Biochemist: The target is a C-type cytochrome from an unclassified Anderseniella.

Target sequence: MRVAAVAFGYVCMIGSAFAEGDPEYGQYLSSECVTCHQSAVAGTIPSLAGMSEDGFISLMKLYRSKKLENPTMQTVAMRLSDEDIAALAAYFSALKPPD

Starting minibinder: NEKPRYSERQVQFQVQQQMELMAIIAQQAQQGGDGEELKAAARKIMEGFLEELRKHASPEQFEKVRRILESFFDKVFGNQ

Co-folded model of the target and the binder:
């Protein structure tokens, strides 16, 4: 089956570092995040749509390790595994930025 | 290279968000704790945004945004 070789190429392109970002799983997880992040809190809560994967992961890891002070986000981030963070990053980075 | 271009309003919104995020992180870096680690993370966030924007903006618009964000980064994390 010649088609199998093409499918193999796509999978290998991802590599192990990117295979963890499942945007469908990220979309599921995101419903809890956007409830808080869509509140109009004085511009201290960023919109997540369109944020780069590396930027999102870096920010979430800062909260999870408590290096960035925000008790609410620290509590949220501490419940997320690396797989969860990667999935959320894949989801949000694929969204169009808001207007 | 397949990504559609962002509108000017989308780019403006993202730039404002980047500046607000930089300011929040810089404020906490000034309050002590892990200031250098926070600065390094803010730089990674900015560079990641610029790398993605390059795929969605003209070279002229990209360069304008890059200059704005790098200048703002230096302002909020460097000597005022």
């Amino acid at each position: 089956m010649r088609v199998a070789a093409v499918a193999f190429g796509y999978v290998c392109m991802i590599g192990s570092a990117f295979a963890e970002g499942d945007p469908e799983y990220g979309q599921y997880l995101s419903s809890e995040c956007v409830t808080c992040h869509q509140s109009a809190v004085a511009g201290t809560i960023p919109s997540l749509a369109g944020m780069s994967e590396d930027g999102f992961i870096s920010l979430m890891k800062l909260y999870r390790s408590k290096k960035l002070e925000n008790p609410t986000m620290q509590t949220v981030a501490m419940r997320l595994s690396d797989e969860d963070i990667a999935a959320l990053a894949a989801y949000f980075s694929a969204l169009k930025p808001p207007d | 290279n397949e990504k559609p271009r962002y509108s000017e309003r989308q780019v403006q919104f993202q730039v404002q968000q980047q500046m607000e995020l930089m300011a929040i992180i810089a404020q906490q870096a000034q309050q002590g704790g892990d200031g250098e680690e926070l600065k390094a993370a803010a730089r990674k966030i900015m560079e990641g945004f610029l790398e993605e924007l390059r795929k969605h903006a003209s070279p002229e618009q990209f360069e304008k945004v890059r200059r704005i964000l790098e200048s703002f980064f230096d302002k909020v994390f460097g000597n005022q």

Structural biologist: Every structure and binding effect here is computed rather than measured.

Biochemist: Take F13N with I45M. The binder's Phe13, in helix 1, grazes target Pro98 and Asp99; Ile45, in helix 2, rests against target Gly55 and Leu59. What affinity change is expected?

Structural biologist: An increase, so this becomes the template, the design we build on. Asn13 hydrogen-bonds to the target's Asp99 backbone, while Met45 keeps the Gly55 contact. A polar group may suit that chain end better than a ring, though either replacement could be responsible.

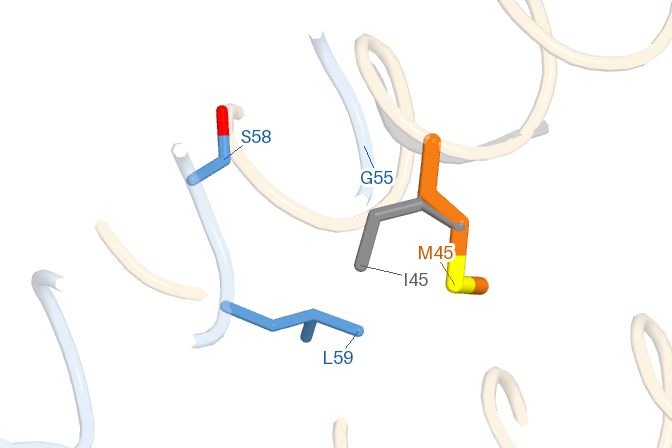
I45M beside target Gly55, Ser58 and Leu59, with the old side chain gray, the new one orange and target residues blue. Each close-up shows one of several predicted models, with close polar atoms joined by dashes; only those that persist from model to model count as bonds in the text.

Biochemist: Next, L21I with G48A. Leu21 in helix 1 brushes target Pro46 and Met51; Gly48 in helix 2 brushes target Ser52. Affinity-enhancing, affinity-reducing or neutral?

Structural biologist: Affinity-reducing, by prediction. No reliable binding arrangement emerges, so contacts cannot explain it.

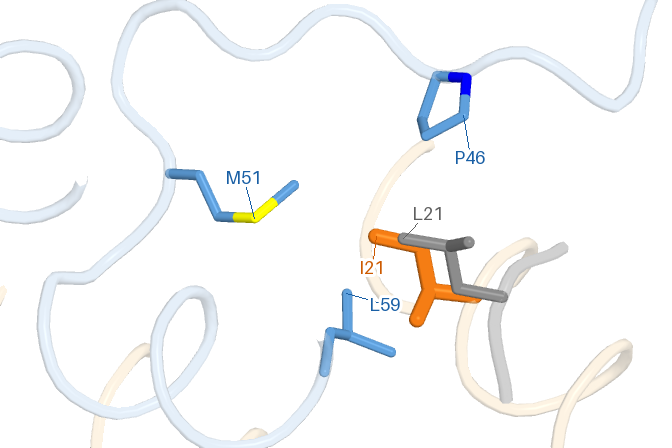
L21I with target Pro46, Met51 and Leu59.

Biochemist: Now Q14L, D34E and E37R. Gln14 in helix 1 lies against target Pro97. Loop residue Asp34 touches target Lys67, and Glu37 in helix 2 salt-bridges that lysine and touches target Leu62. True or false: binding strengthens.

Structural biologist: False; predicted binding is far weaker, with no dependable placement. Arg37 would put a positive charge beside the lysine, a plausible but unisolated cause.

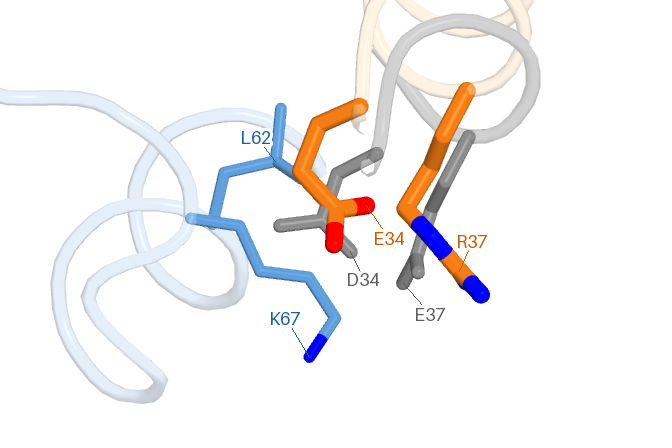
E37R and D34E with target Leu62 and Lys67.

Biochemist: Should I order Q18E, E20Q and G78A together? Gln18 in helix 1 and Gly78 in a loop have no steady partners, and Glu20 only skims target Gly43. Better or worse?

Structural biologist: Better, as modelled, and all three enter the template. Gln20 hydrogen-bonds to the target's Gly43 backbone, perhaps because an amide can donate where a carboxylate cannot. Glu18 and Ala78 make no steady contacts but could help indirectly.

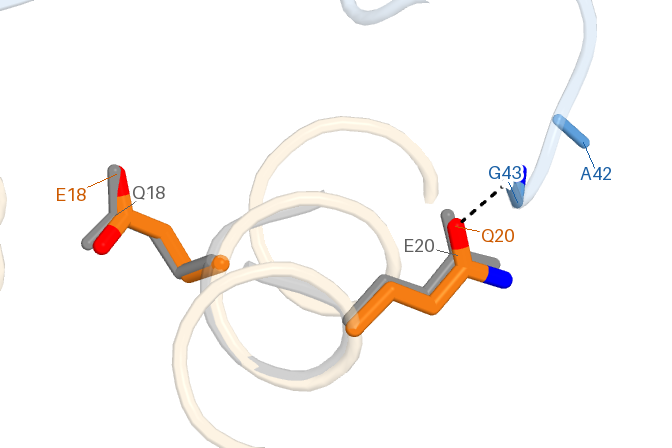
E20Q and Q18E with target Ala42 and Gly43.

Biochemist: Should E2Q with Q14D be avoided? Glu2, in the opening loop, has no lasting contact; Gln14 sits against target Pro97.

Structural biologist: Yes, predicted binding drops sharply and the binder's position becomes uncertain. Both leucine and aspartate at 14 accompany large losses, suggesting that glutamine's reach and polarity matter.

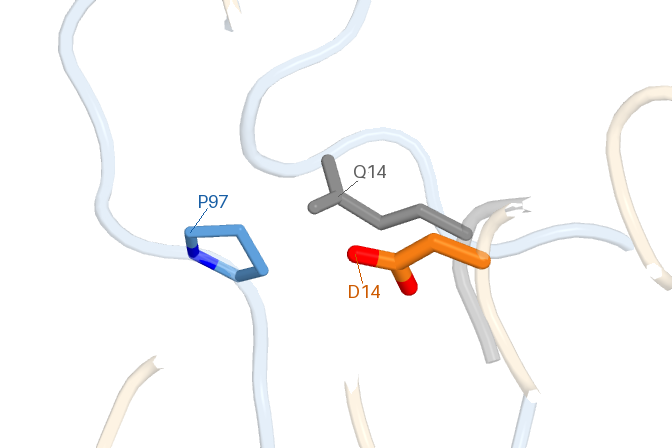
Q14D with target Pro97.

Biochemist: Does N13R with G48D compromise binding? Asn13 bonds to the target's Asp99 backbone, and Gly48 lies just by target Ser52.

Structural biologist: Yes, severely, in the prediction. Arg13 keeps that bond, but Asp48 lands near target Asp54, and repulsion is the likely problem. The binder also loses contacts with target Leu62, Lys67 and Leu68.

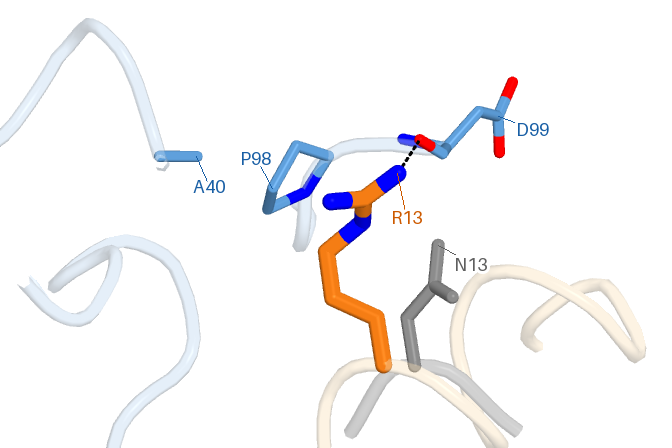
N13R with target Ala40, Pro98 and Asp99.

Biochemist: What change is expected from Q17K with L38R? Gln17 in helix 1 meets target Pro46 and Ser47, bonding to the latter's backbone. Leu38 in helix 2 nestles against target Leu62 and Leu68.

Structural biologist: A large predicted decrease, without a trustworthy complex. Arg38 would bring charge onto a hydrophobic patch, and Lys17 might not reproduce the amide's bond.

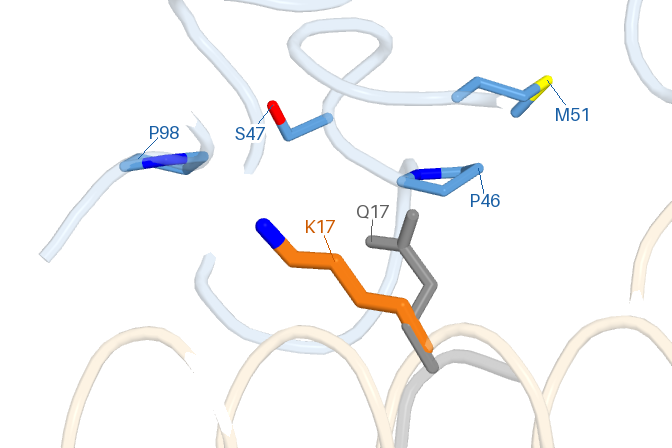
Q17K with target Pro46, Ser47, Met51 and Pro98.

Biochemist: How would you classify E37M with L38K? Glu37 touches target Leu62 and salt-bridges Lys67; Leu38 touches target Leu62 and Leu68.

Structural biologist: As affinity-reducing, in the model. Met37 touches the same residues but cannot form the bridge. Lys38 trades its leucine contacts for a hydrogen bond to the target's Lys67 backbone. These losses probably outweigh the gains.

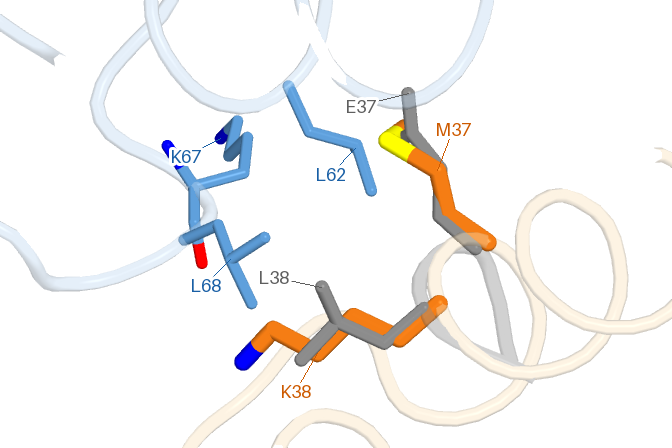
E37M and L38K with target Leu62, Lys67 and Leu68.

Biochemist: True or false: Q28E with E52H strengthens binding. Gln28 in helix 1 touches target Glu69 and bonds to its backbone; Glu52 in helix 2 has no steady partner.

Structural biologist: True, predicted binding improves, and this is the new template. Glu28 keeps the bond and touches target Leu68. His52 leans on target Ser52 and bonds to the Gly50 backbone, as the binder's Gln14 now does too. Engaging that loop may outweigh contacts lost around binder residues 34 to 38, though neither replacement is isolated.

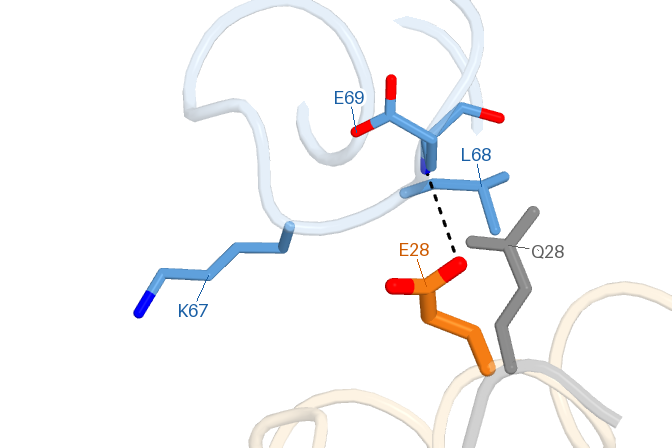
Q28E with target Lys67, Leu68 and Glu69.

Biochemist: If I order Q17R with G48A, is it better or worse? Gln17 holds target Pro46 and Ser47; Gly48 lightly touches target Ser52 and Asp54.

Structural biologist: Worse, by prediction, although Arg17 adds bonds to the target's Ala49 and Gly50 backbones. Ala48 presses on target Asp54, while binder Phe49 loses its backbone bond to target Ser52 and binder Ile25 leaves target Leu62. The added methyl may shift the fit.

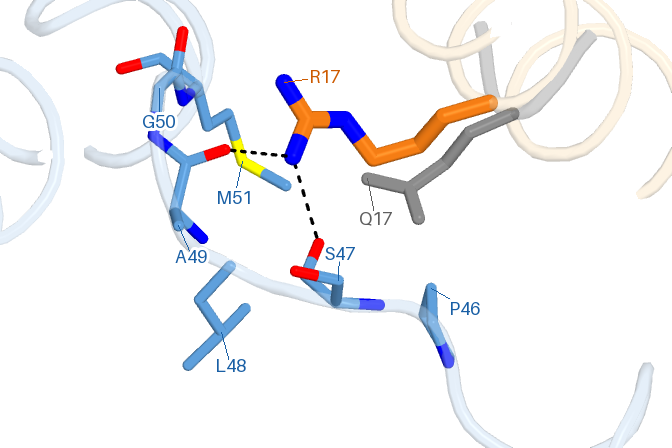
Q17R with the target loop from Pro46 to Met51.

Biochemist: Should L21I with G48A be avoided on this template? Leu21 now rests on target Leu59, and Gly48 skims target Ser52 and Asp54.

Structural biologist: Yes, computed binding drops steeply. Ile21 still reaches Leu59, but Ala48 meets Asp54, and the binder's Phe49 and Ile25 lose the same contacts again. The repetition casts suspicion on alanine.

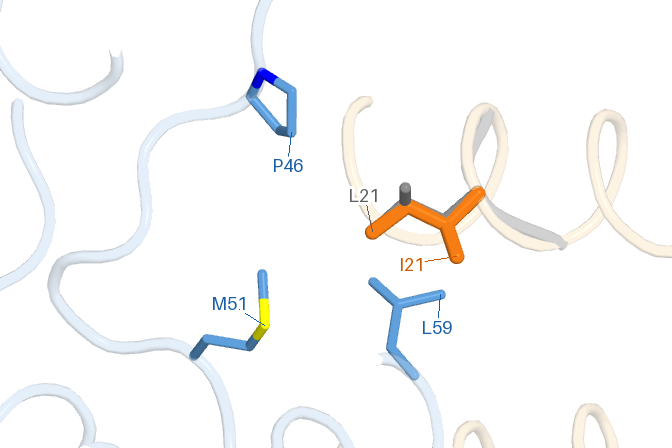
L21I with target Pro46, Met51 and Leu59.

Biochemist: Does Q20W with K44G compromise binding? Gln20 now only grazes target Gly43, and Lys44 in helix 2 grazes target Asp54 and Ser58.

Structural biologist: No, it roughly matches the template in the prediction, and the template stays. Trp20 spreads over target Gly43 through Pro46, while Gly44 hardly reaches Asp54. The extra contact may be offset by glycine loosening the helix, or by Phe49 again losing its bond.

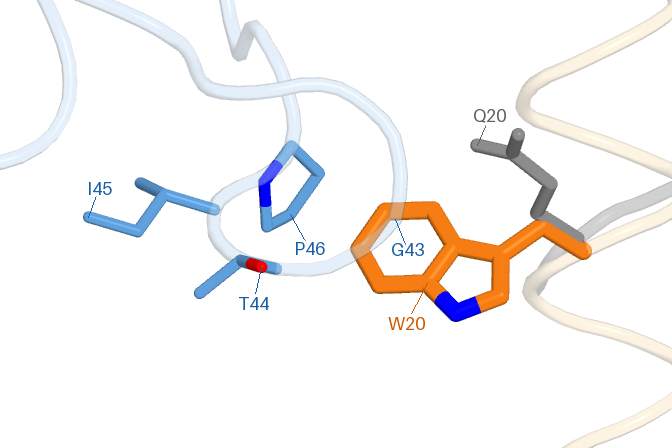
Q20W with target Gly43, Thr44, Ile45 and Pro46.

Biochemist: What is expected for Q10F with Q17T? Gln10 in helix 1 touches target Pro97 and hydrogen-bonds to its backbone and to Asp99. Gln17 bonds to the target's Ser47 backbone.

Structural biologist: A large predicted decrease, with no convincing placement. Phenylalanine cannot make those hydrogen bonds, and threonine is probably too short to stand in for Gln17.

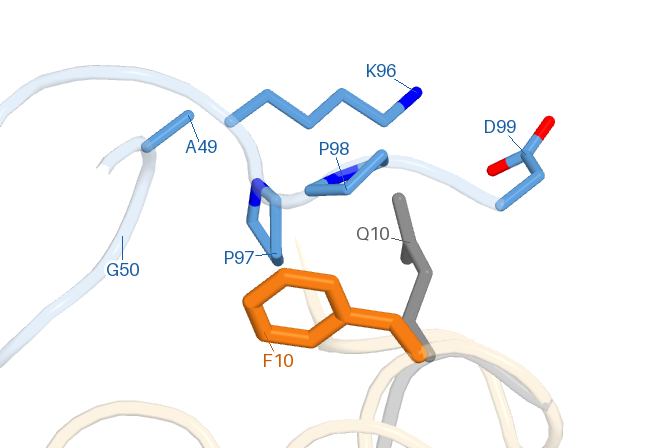
Q10F laid onto the template's pose, with target Gly50 and Lys96 through Asp99.

Biochemist: Classify G48A with E51R. Gly48 skims target Ser52 and Asp54; Glu51 in helix 2 has no stable contact.

Structural biologist: Strongly affinity-reducing, as computed, despite a salt bridge from Arg51 to target Asp54. Ala48 contacts that aspartate, the Ile25 and Phe49 losses recur, and binder Glu28 approaches the like-charged target Glu69. The bridge apparently cannot pay for the altered fit.

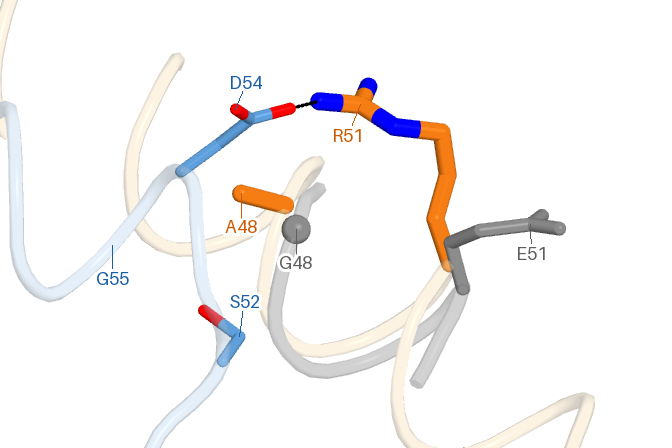
G48A and E51R with target Ser52, Asp54 and Gly55.

Biochemist: True or false: Q17R, L21I and G48A together strengthen binding. The old residues touch target Pro46 and Ser47, Leu59, and, faintly, Ser52 and Asp54, respectively.

Structural biologist: False; modelled binding weakens. Arg17 bonds to the target's Ser47 and Ala49 backbones, Ile21 keeps Leu59, and Ala48 meets Asp54, with the familiar losses. The drop is smaller than with only L21I and G48A, so arginine may partly compensate.

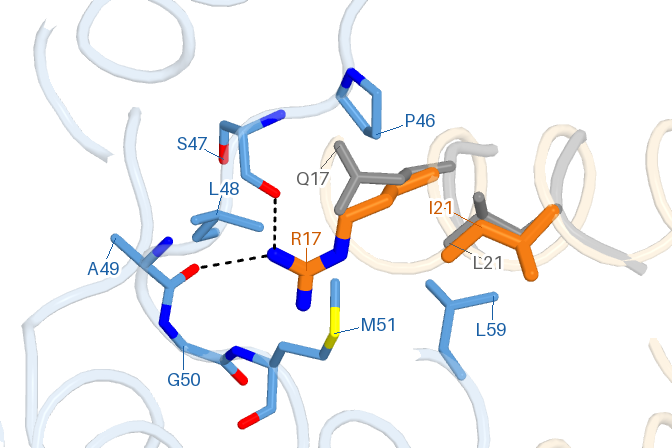
Q17R and L21I with target Pro46 through Met51 and Leu59.

Biochemist: Would Q20M with M45P be a better or worse order? Gln20 brushes target Gly43; Met45 lies against target Gly55 and Leu59.

Structural biologist: Much worse, by prediction. Met20 touches target Gly43 and Pro46, but Pro45 keeps only Gly55, and binder Arg9, Gln10 and Gln14 lose contacts. Proline lacks the backbone NH a helix needs, so it may distort helix 2.

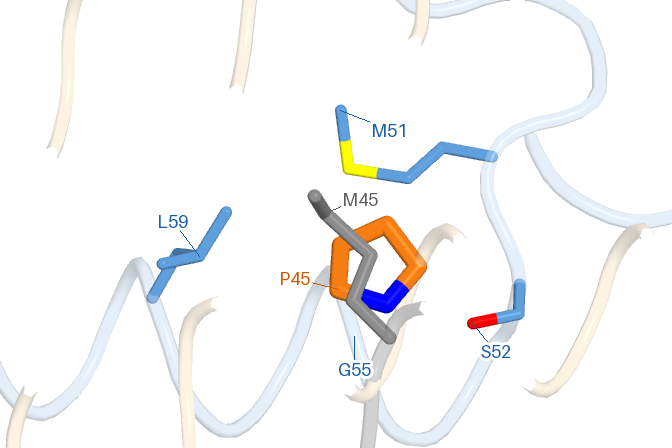
M45P with target Met51, Ser52, Gly55 and Leu59, the old binder laid onto the new pose.

Biochemist: Should Q10Y with Q17T be avoided? Gln10 bonds to target Pro97 and Asp99, and Gln17 to target Ser47.

Structural biologist: Yes, predicted binding falls a long way, with no reliable arrangement. Tyrosine's hydroxyl brings no rescue, but both aromatic variants carry Thr17, so the ring may not be to blame.

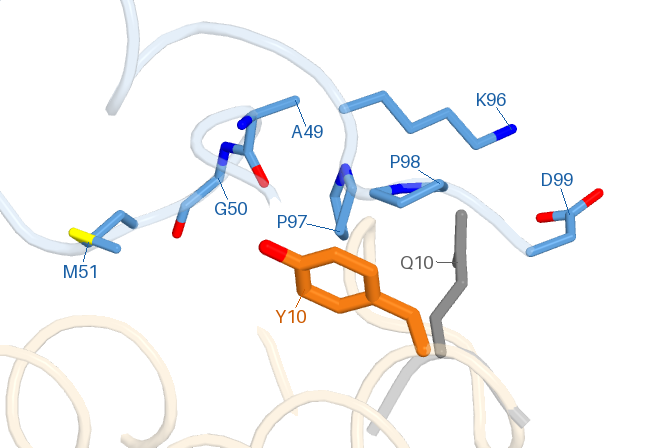
Q10Y laid onto the template's pose, with target Ala49 through Met51 and Lys96 through Asp99.

Biochemist: Do Q17F, I25E and E37N compromise binding? Gln17 bonds to target Ser47, Ile25 in helix 1 sits against target Leu62 and Leu68, and Glu37 salt-bridges target Lys67.

Structural biologist: Yes, heavily, in the prediction, and the complex is poorly defined. Removing a hydrogen bond, charging a hydrophobic contact and dropping a salt bridge could each contribute.

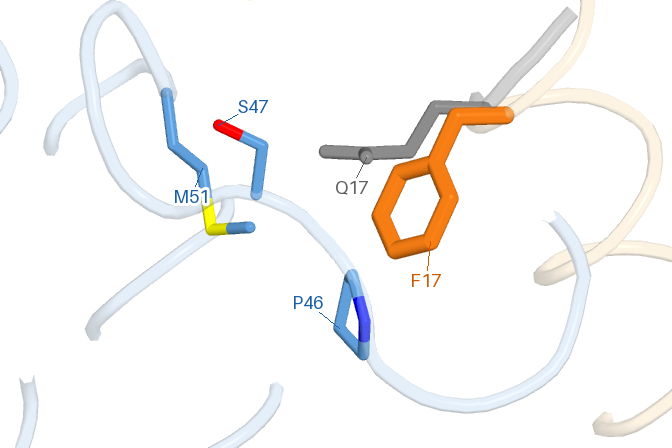
Q17F laid onto the template's pose, with target Pro46, Ser47 and Met51.

Biochemist: What change is expected from Q14S, Q27K and G48A? Gln14 touches target Pro97 and bonds to the Gly50 backbone. Gln27 in helix 1 has no steady partner, and Gly48 skims target Ser52 and Asp54.

Structural biologist: A large predicted decrease. Ser14 loses the bond and scarcely reaches Pro97, probably being too short. Lys27 finds no partner, Ala48 touches only lightly, and binder Leu21, Ile25 and Glu28 lose contacts.

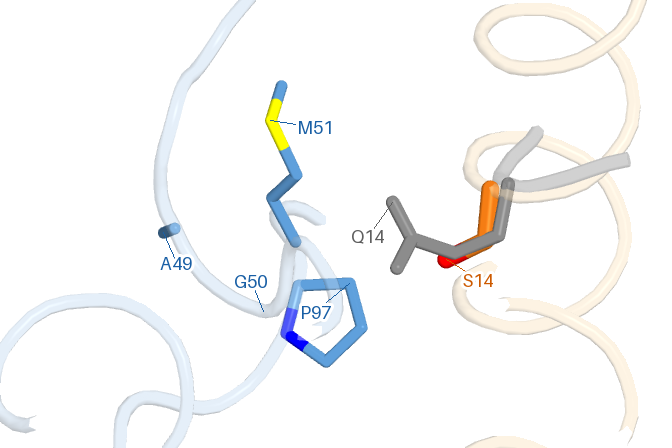
Q14S with target Ala49, Gly50, Met51 and Pro97.

Biochemist: Which design comes out best overall?

Structural biologist: The template carrying F13N, Q18E, E20Q, Q28E, I45M, E52H and G78A. It is predicted to bind far better than the start, with a confidently modelled interface.

Final sequence: NEKPRYSERQVQNQVQQEMQLMAIIAQEAQQGGDGEELKAAARKMMEGFLEHLRKHASPEQFEKVRRILESFFDKVFANQ

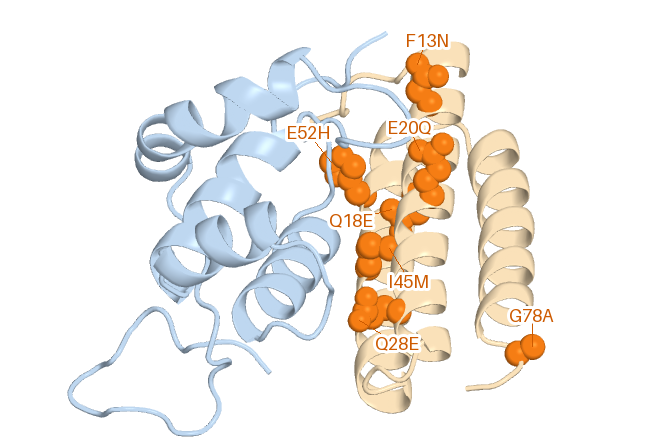
The final complex, target pale blue and binder pale orange, with side chains that differ from the start as orange spheres.

Biochemist: What does this target want from a binder?

Structural biologist: The predictions favor amides along helix 1 that reach the backbone of the target's loops: Gln10 to Pro97, Asn13 to Asp99, Gln14 to Gly50 and Gln17 to Ser47. Binder His52 also engages target Gly50, and binder Glu28 the backbone of target Glu69.

They favor hydrophobic side chains at binder positions 21, 25, 38, 41 and 45, covering target Gly55, Leu59, Leu62 and Leu68, and acids at 34 and 37 to pair with target Lys67. Glycine looks best at 48, since every variant with alanine or aspartate there fares worse.

They argue against charges at 25 or 38, proline at 45, and giving up the glutamines at 10, 14 and 17, with arginine at 17 a possible exception. Replacements always come in groups here, so each single-position preference remains an inference.